# Side-chain swaps in an antibody Fv against ribosome hibernation promoting factor

Target, ribosome hibernation promoting factor from Planctomycetota: MQVIVSARHGQLSAATQERVTEKVEKLRRFFDRITRIEVTVNLENREAPNVEVCVSAEHTSDFVASDTGELSAALDSVIHKLEQQLRKHKEKIQDGHRKPGRKQLEPPSVGDTGDDGEAEQ

Starting Fv, numbered sequentially along each chain: VH: QVQLVQSGAEVKKPGASVKVSCKASGYTFTSSYMNWMRQAPGQGLEWMGWIHAENGDTTYADKFQGRVTFTLDTSISTAYMELSRLRSDDTAVYYCARSGPVSVVNVIDYWGQGTLVTVSS VL: DVVMTQSPLSLPVTLGQPASISCRSSQSLVTRFGNRLLHWYLQKPGQSPQLLIYLASNRYSGVPDRFSGSGSGTDFTLKISRVEAEDVGVYYCMQDMHFPFTFGQGTKLEIK

Predicted structure:
Amino acid sequence: MQVIVSARHGQLSAATQERVTEKVEKLRRFFDRITRIEVTVNLENREAPNVEVCVSAEHTSDFVASDTGELSAALDSVIHKLEQQLRKHKEKIQDGHRKPGRKQLEPPSVGDTGDDGEAEQ
Amino acid sequence: QVQLVQSGAEVKKPGASVKVSCKASGYTFTSSYMNWMRQAPGQGLEWMGWIHAENGDTTYADKFQGRVTFTLDTSISTAYMELSRLRSDDTAVYYCARSGPVSVVNVIDYWGQGTLVTVSS
Amino acid sequence: DVVMTQSPLSLPVTLGQPASISCRSSQSLVTRFGNRLLHWYLQKPGQSPQLLIYLASNRYSGVPDRFSGSGSGTDFTLKISRVEAEDVGVYYCMQDMHFPFTFGQGTKLEIK
């Protein structure tokens, strides 16, 4: 699992990057097929940076969440949102293995309109 | 300063195994990935896989899956690569290299000196 | 596997002249947030590889400013504005966007 931490409109100290990396790496505990976690921190407002995290996994679309606020709290909020998305996705995979041969009987309307992190703006 | 010091050259017969060591110093060993590459004589570089130095999480390139094992001894900051069922086309220089924190991404930045493994009858 | 194709494979250059090395990938190396996961390494004769350029265009610590990287998507370029004798060796591009990580074939730079 690869982790990328970047900043816009500023720089993060090495210590801060290490802490961010350690926190986001724990997301692998919720889904073992994660291949990359990408974090960007927009420091345009240093008192309330915007944190965005993208989780990439094998054979699936990316999982994305964002929040704004104090860096540590914003990051914890984003991790929590991603955790919920990953758990929901893992449950869908497990259901698919139990119900072979039935396509589109119950299209997952929740999955299509599901966790839109941007809707919390 | 970051250093990766590898074990000495080895001569092996086909069917044997080899275990190469890589001792790290000058950084927090458990904060990064250790990569293993090889380079056959007169050839390019080939990535074999990596291991996370804190938790032992590993990814092997498919070509080596089933023949290669990465292990750690964190008490002496040392990574190991074991390649089994050796063939003559496994003759190469084997490198360890860390994926270290370069301000915005983990990238392979420091390499060991290389270990020549010669497989001949 | 992502195929990394370098051009040229052999690059004889006169001291003080510019050099340019191309690297093309079989898949995009650009992430959702715009990071370009393409890196350049130099392996000097008898040495281990050393990092020159990371994320397509950032010079690693201690790398002279005559080295520059550019490109996006699937096409990337390493340039040396004025080649010096110490620049001799084999240059590799490398991607870490997709598992397994893969290298280009190498470009051997030599002084004419």

All structures and binding outcomes here were predicted by a model, and none was measured experimentally.

## VH glutamate 54 to lysine

Swapping VH glutamate 54 to lysine was computed to be favorable, and this mutant became the template, the design on which further swaps were made. Neither residue held a steady target contact from this CDR-H2 position, although nearby VH Asp57 now lay against target Arg28. The charge reversal may have suited the acidic residues of the target's helix.

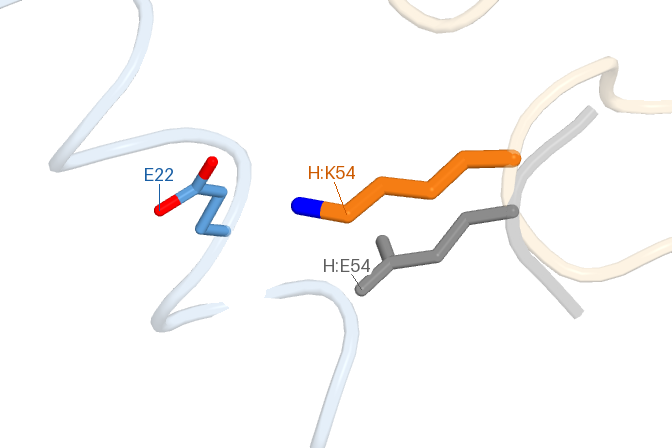
VH glutamate 54 to lysine near target Glu22, with the old side chain gray, the new one orange and the target blue. In every panel, a dashed line is a polar contact in that particular model; the discussion ignores those that don't recur across predictions.

## VH serine 103 to histidine

With VH serine 103 changed to histidine, predicted affinity stayed level, and the template kept serine. Both residues only grazed target Gln17 from CDR-H3, so there was apparently little to lose.

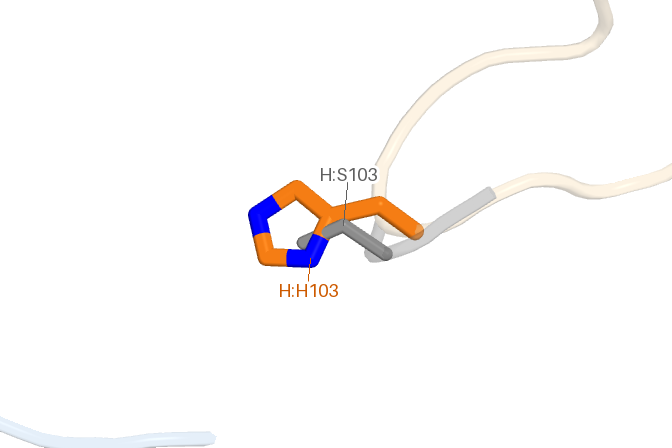
VH serine 103 to histidine, with no target residue close enough to draw.

## VH valine 105 to phenylalanine

The swap of VH valine 105 to phenylalanine was predicted to be tolerated, without advantage, and valine stayed. Valine had rested on target Ile4, whereas the ring lay against Ser6. VH Ser31 and His52 gained hydrogen bonds to target Glu18 and Glu25, respectively, but packing contacts with target Arg28, Arg36 and Val39 were lost. Gains and losses may have cancelled.

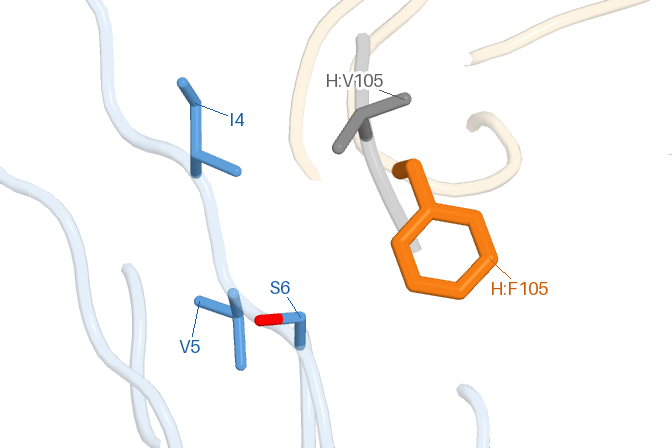
VH valine 105 to phenylalanine beside target Ile4, Val5 and Ser6.

## VH valine 104 to glycine

Changing VH valine 104 to glycine increased predicted affinity, giving a new template. Valine had packed against target Val5, with its backbone hydrogen-bonded to target Gln17. Glycine kept that bond and paired with the backbone of Val5, while VH Asp57 left target Arg28. Removing the branched side chain plausibly let CDR-H3 settle against the target strand.

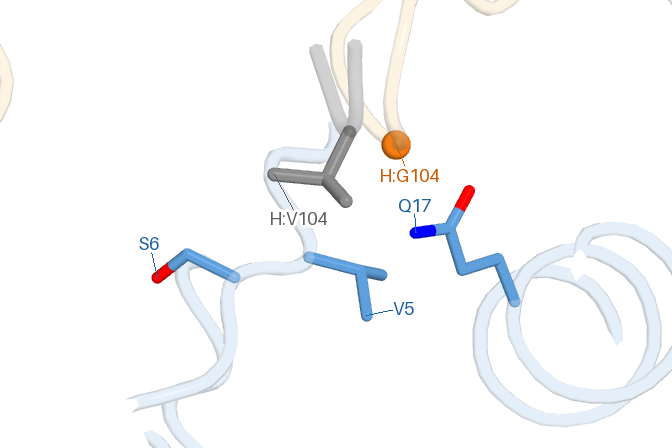
VH valine 104 to glycine with target Val5, Ser6 and Gln17.

## VH glycine 104 to tryptophan

The VH glycine 104 to tryptophan mutant was expected to be a weaker binder and was set aside. Backbone pairing with target Val5 survived, but the hydrogen bond to target Gln17 gave way to packing. A bulky ring seemed a poor exchange for that polar contact.

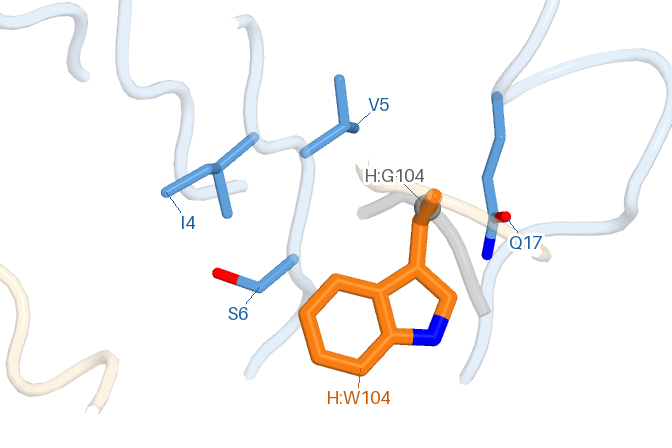
VH glycine 104 to tryptophan among target Ile4, Val5, Ser6 and Gln17.

## VL asparagine 35 to tyrosine

Swapping VL asparagine 35 to tyrosine was predicted to be severely damaging, so asparagine remained. This CDR-L1 residue had hydrogen-bonded to target Glu38. Tyrosine instead lay against target Ile4 and Ser6 and bonded to the latter, while VH Asp57 gained a bond to the backbone of target Met1. These additions did not compensate, suggesting that a compact hydrogen-bond donor facing Glu38 mattered more than extra contact.

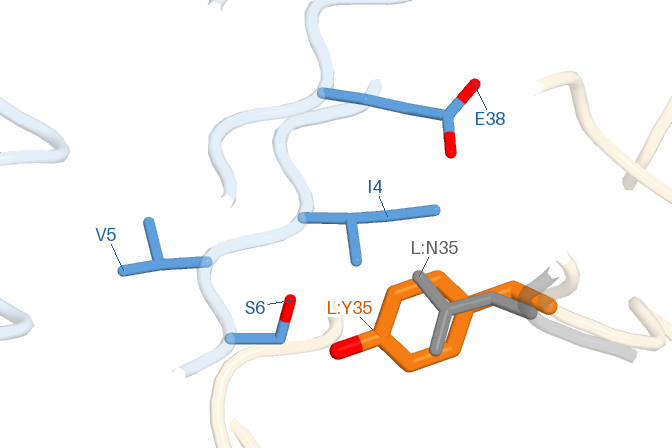
VL asparagine 35 to tyrosine with target Ile4, Val5, Ser6 and Glu38.

## VL arginine 32 to asparagine

The VL arginine 32 to asparagine mutant was less likely to bind, by the model, and was dropped. From CDR-L1, arginine had stretched across target Cys54 and Val64 and formed a salt bridge with Asp62. Asparagine still touched Cys54 but missed Val64 and offered Asp62 only a hydrogen bond. VL Phe99 also left target Thr35. Both length and positive charge probably counted here.

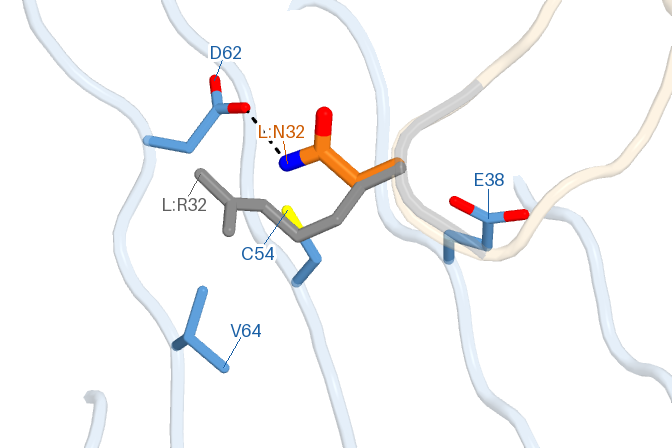
VL arginine 32 to asparagine near target Glu38, Cys54, Asp62 and Val64.

## VH tryptophan 50 to arginine

When VH tryptophan 50 was changed to arginine, predicted affinity decreased, and the template stood. The CDR-H2 indole had covered target Met1 and Gln2, whereas arginine only hydrogen-bonded to the Met1 backbone. VL Thr31, Asp96 and Phe99 also lost contacts with target Arg36, Gln2 and Thr35, respectively. The broad ring may have helped seat the target's N-terminus between the chains.

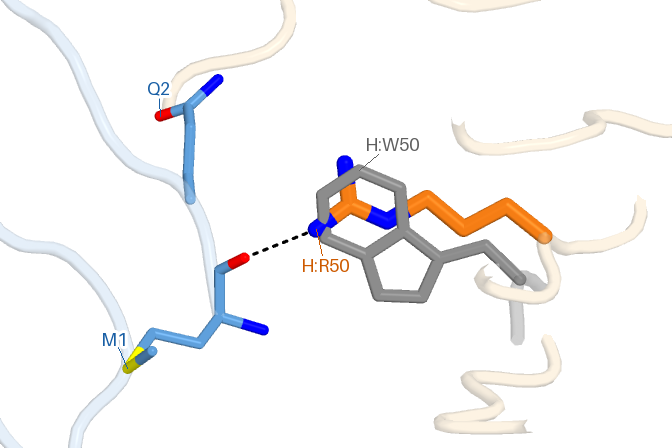
VH tryptophan 50 to arginine beside target Met1 and Gln2.

## VL phenylalanine 99 to leucine

The swap of VL phenylalanine 99 to leucine was computed to be neutral and was not kept. The CDR-L3 ring had leaned on target Thr35, which the smaller leucine scarcely reached. That packing appeared to contribute little.

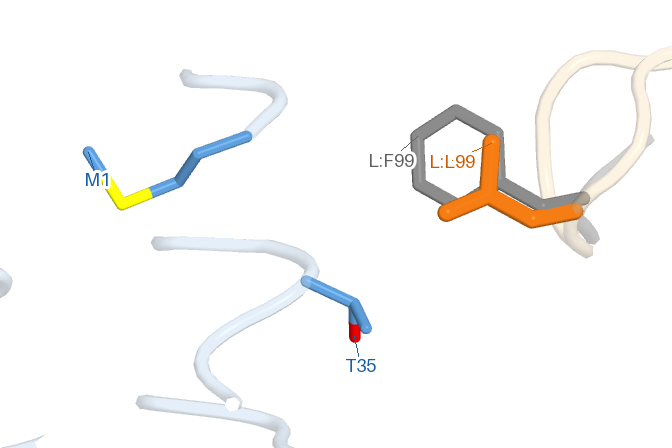
VL phenylalanine 99 to leucine with target Met1 and Thr35.

## VL glycine 34 to asparagine

Changing VL glycine 34 to asparagine left predicted affinity about the same, and glycine stayed. Either residue merely brushed target Glu38. CDR-L1 seemed to have room for the amide but no firm partner for it.

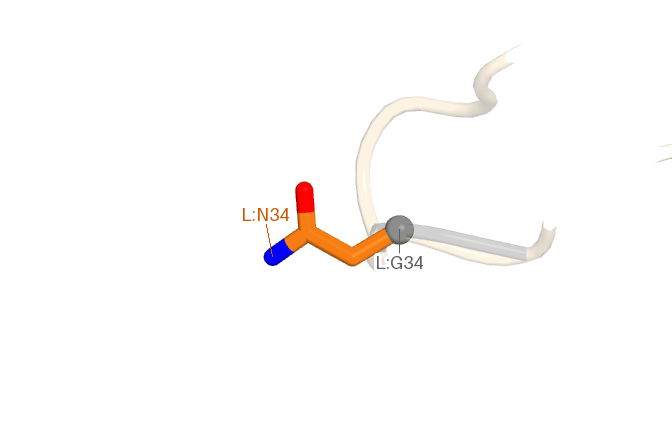
VL glycine 34 to asparagine, with no target residue within drawing range.

## VL aspartate 96 to asparagine

Swapping VL aspartate 96 to asparagine was predicted to be advantageous, and the mutant became the template. This CDR-L3 residue kept its backbone hydrogen bond to target Gln2 but lost its side-chain bond and packing there. Elsewhere, VH Lys54 formed a salt bridge with target Glu22, and the VL Arg32 backbone bonded to target Glu38. Contacts from VH Trp50 to target Met1, VH Gly104 to target Gln17 and VL Thr31 to target Arg36 disappeared. The local losses did not explain the gain, but removing the charge may have allowed a better overall fit.

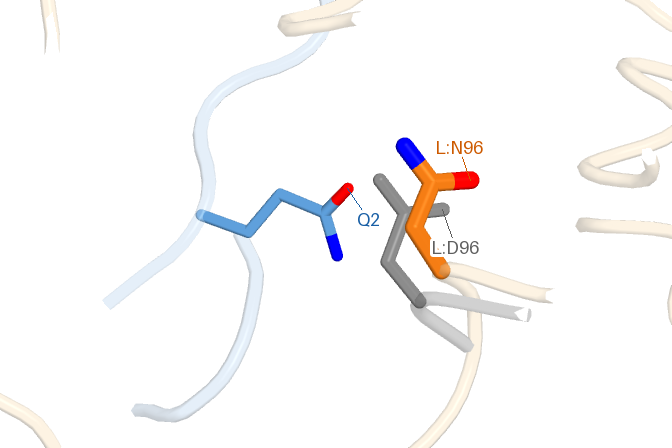
VL aspartate 96 to asparagine next to target Gln2.

## VH glycine 104 to glutamine

The VH glycine 104 to glutamine mutant was about as likely to bind as the template, by the model, so glycine was retained. Glutamine had no steady target contact, but VH Val102 took over the backbone pairing with target Val5 and packed against target Val3 and Val5. VL Arg32 lost its bond to target Glu38. The loop apparently accommodated this flexible side chain by presenting another residue to the strand.

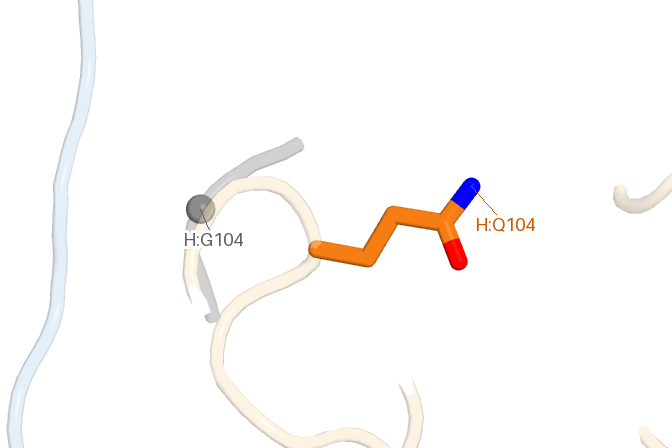
VH glycine 104 to glutamine, with the old binder laid onto the new pose and no target residue near enough to draw.

## VH proline 101 to threonine

Changing VH proline 101 to threonine was predicted to be tolerated but no better, and proline remained. Its glancing contact with target Gln17 vanished and threonine made no lasting replacement, suggesting a peripheral CDR-H3 position.

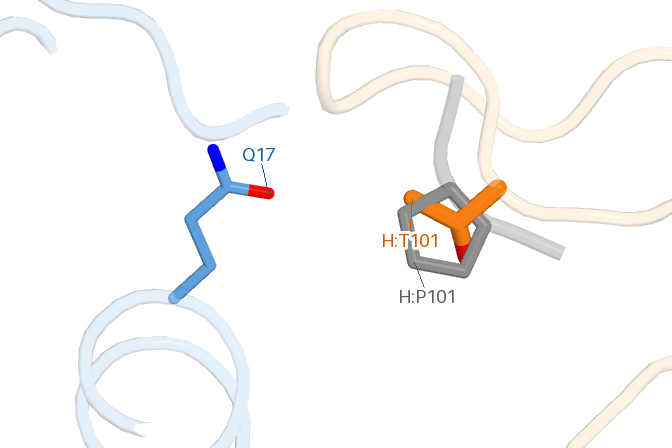
VH proline 101 to threonine near target Gln17.

## VL tyrosine 60 to phenylalanine

With VL tyrosine 60 swapped to phenylalanine, predicted affinity hardly moved, and the template was unchanged. Neither ring steadily engaged the target from CDR-L2, so the hydroxyl presumably had no role at the interface.

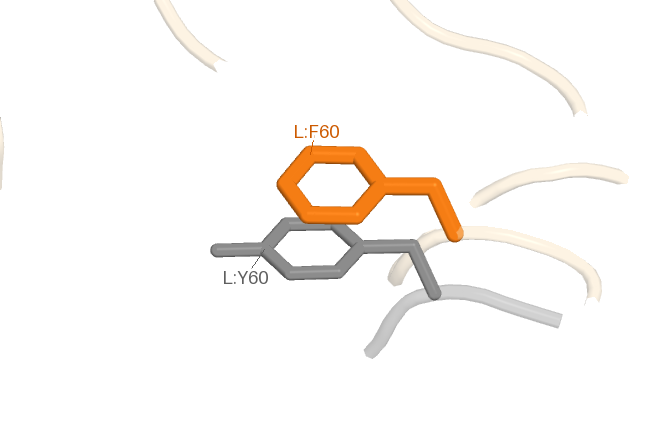
VL tyrosine 60 to phenylalanine, with no target residue close enough to show.

## VH serine 103 to methionine

The VH serine 103 to methionine mutant was expected to be a comparable binder and was not carried forward. Both residues only skimmed target Val5. VL Phe99 regained target Thr35, while VL Arg32 lost its backbone bond to target Glu38. As with histidine, a larger side chain seemed to find nothing to grip.

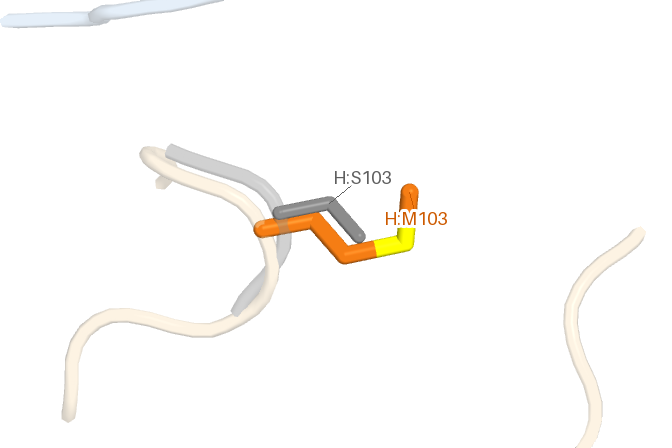
VH serine 103 to methionine, with the target too distant to draw.

## VL asparagine 96 to tyrosine

Swapping VL asparagine 96 to tyrosine was computed to be unfavorable, and asparagine stayed. The backbone bond to target Gln2 persisted, but the VH Lys54 salt bridge to target Glu22 and the VL Arg32 bond to target Glu38 were lost. Both had arrived with asparagine, so the larger ring may have disturbed the fit that a small neutral residue allowed.

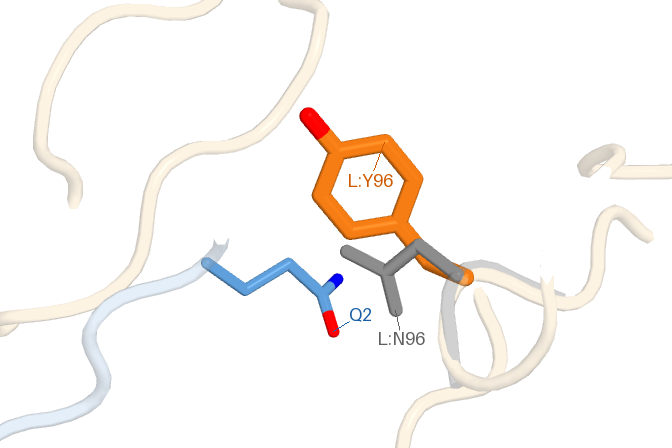
VL asparagine 96 to tyrosine beside target Gln2.

## VH asparagine 106 to isoleucine

Changing VH asparagine 106 to isoleucine decreased predicted affinity, so the swap was discarded. Isoleucine pressed from CDR-H3 against target Val3, which asparagine had hardly reached. VH Trp50, Asn55 and Gly104 gained contacts with target Met1, Arg28 and Gln17, respectively, but VH Lys54 lost its salt bridge to target Glu22. The added contacts perhaps came at the cost of a better orientation.

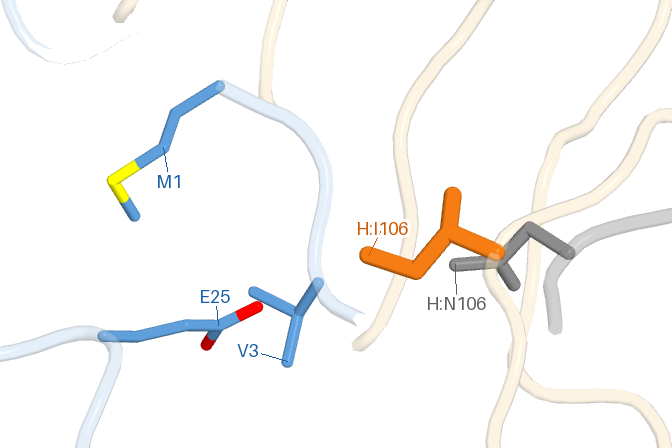
VH asparagine 106 to isoleucine with target Met1, Val3 and Glu25.

## The final template

The highest-ranked design combined VH glutamate 54 to lysine, VH valine 104 to glycine and VL aspartate 96 to asparagine. It was expected to be a far stronger binder than the starting Fv, and its interface was modelled with confidence.

Final sequence: VH: QVQLVQSGAEVKKPGASVKVSCKASGYTFTSSYMNWMRQAPGQGLEWMGWIHAKNGDTTYADKFQGRVTFTLDTSISTAYMELSRLRSDDTAVYYCARSGPVSGVNVIDYWGQGTLVTVSS VL: DVVMTQSPLSLPVTLGQPASISCRSSQSLVTRFGNRLLHWYLQKPGQSPQLLIYLASNRYSGVPDRFSGSGSGTDFTLKISRVEAEDVGVYYCMQNMHFPFTFGQGTKLEIK

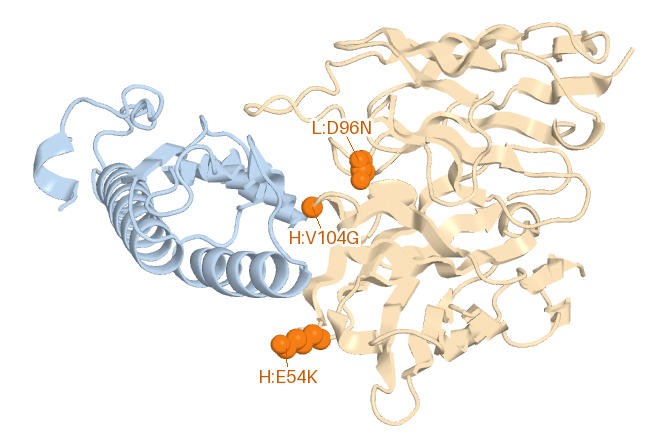
The whole final complex, with the target pale blue, the binder pale orange and side chains that differ from the start as orange spheres.

## What this target wanted from a binder

The predictions favored a CDR-L1 gathered around target Glu38, with small hydrogen-bonding side chains at VL Thr31 and Asn35 and a long cation at VL Arg32 reaching target Asp62. Aromatic VL Phe33 spread across the target's strands and VL Met97 held target Arg36, although these two and VL Thr31 were never varied.

Along the target's N-terminal stretch, the model preferred a broad aromatic at VH 50, a small neutral amide at VL 96 and backbone pairing between CDR-H3 and target Val5. Glycine at VH 104 supplied that pairing, and glutamine did about as well through a different arrangement. At VH 54, lysine suited target Glu22.

The predictions argued against tyrosine at VL 35 above all, and also against tyrosine at VL 96, asparagine at VL 32, arginine at VH 50, valine or tryptophan at VH 104, and isoleucine at VH 106. The swaps tried at VH 101, 103 and 105 and VL 34, 60 and 99 made little difference. Overall, well-placed polar and backbone contacts were favored over added bulk.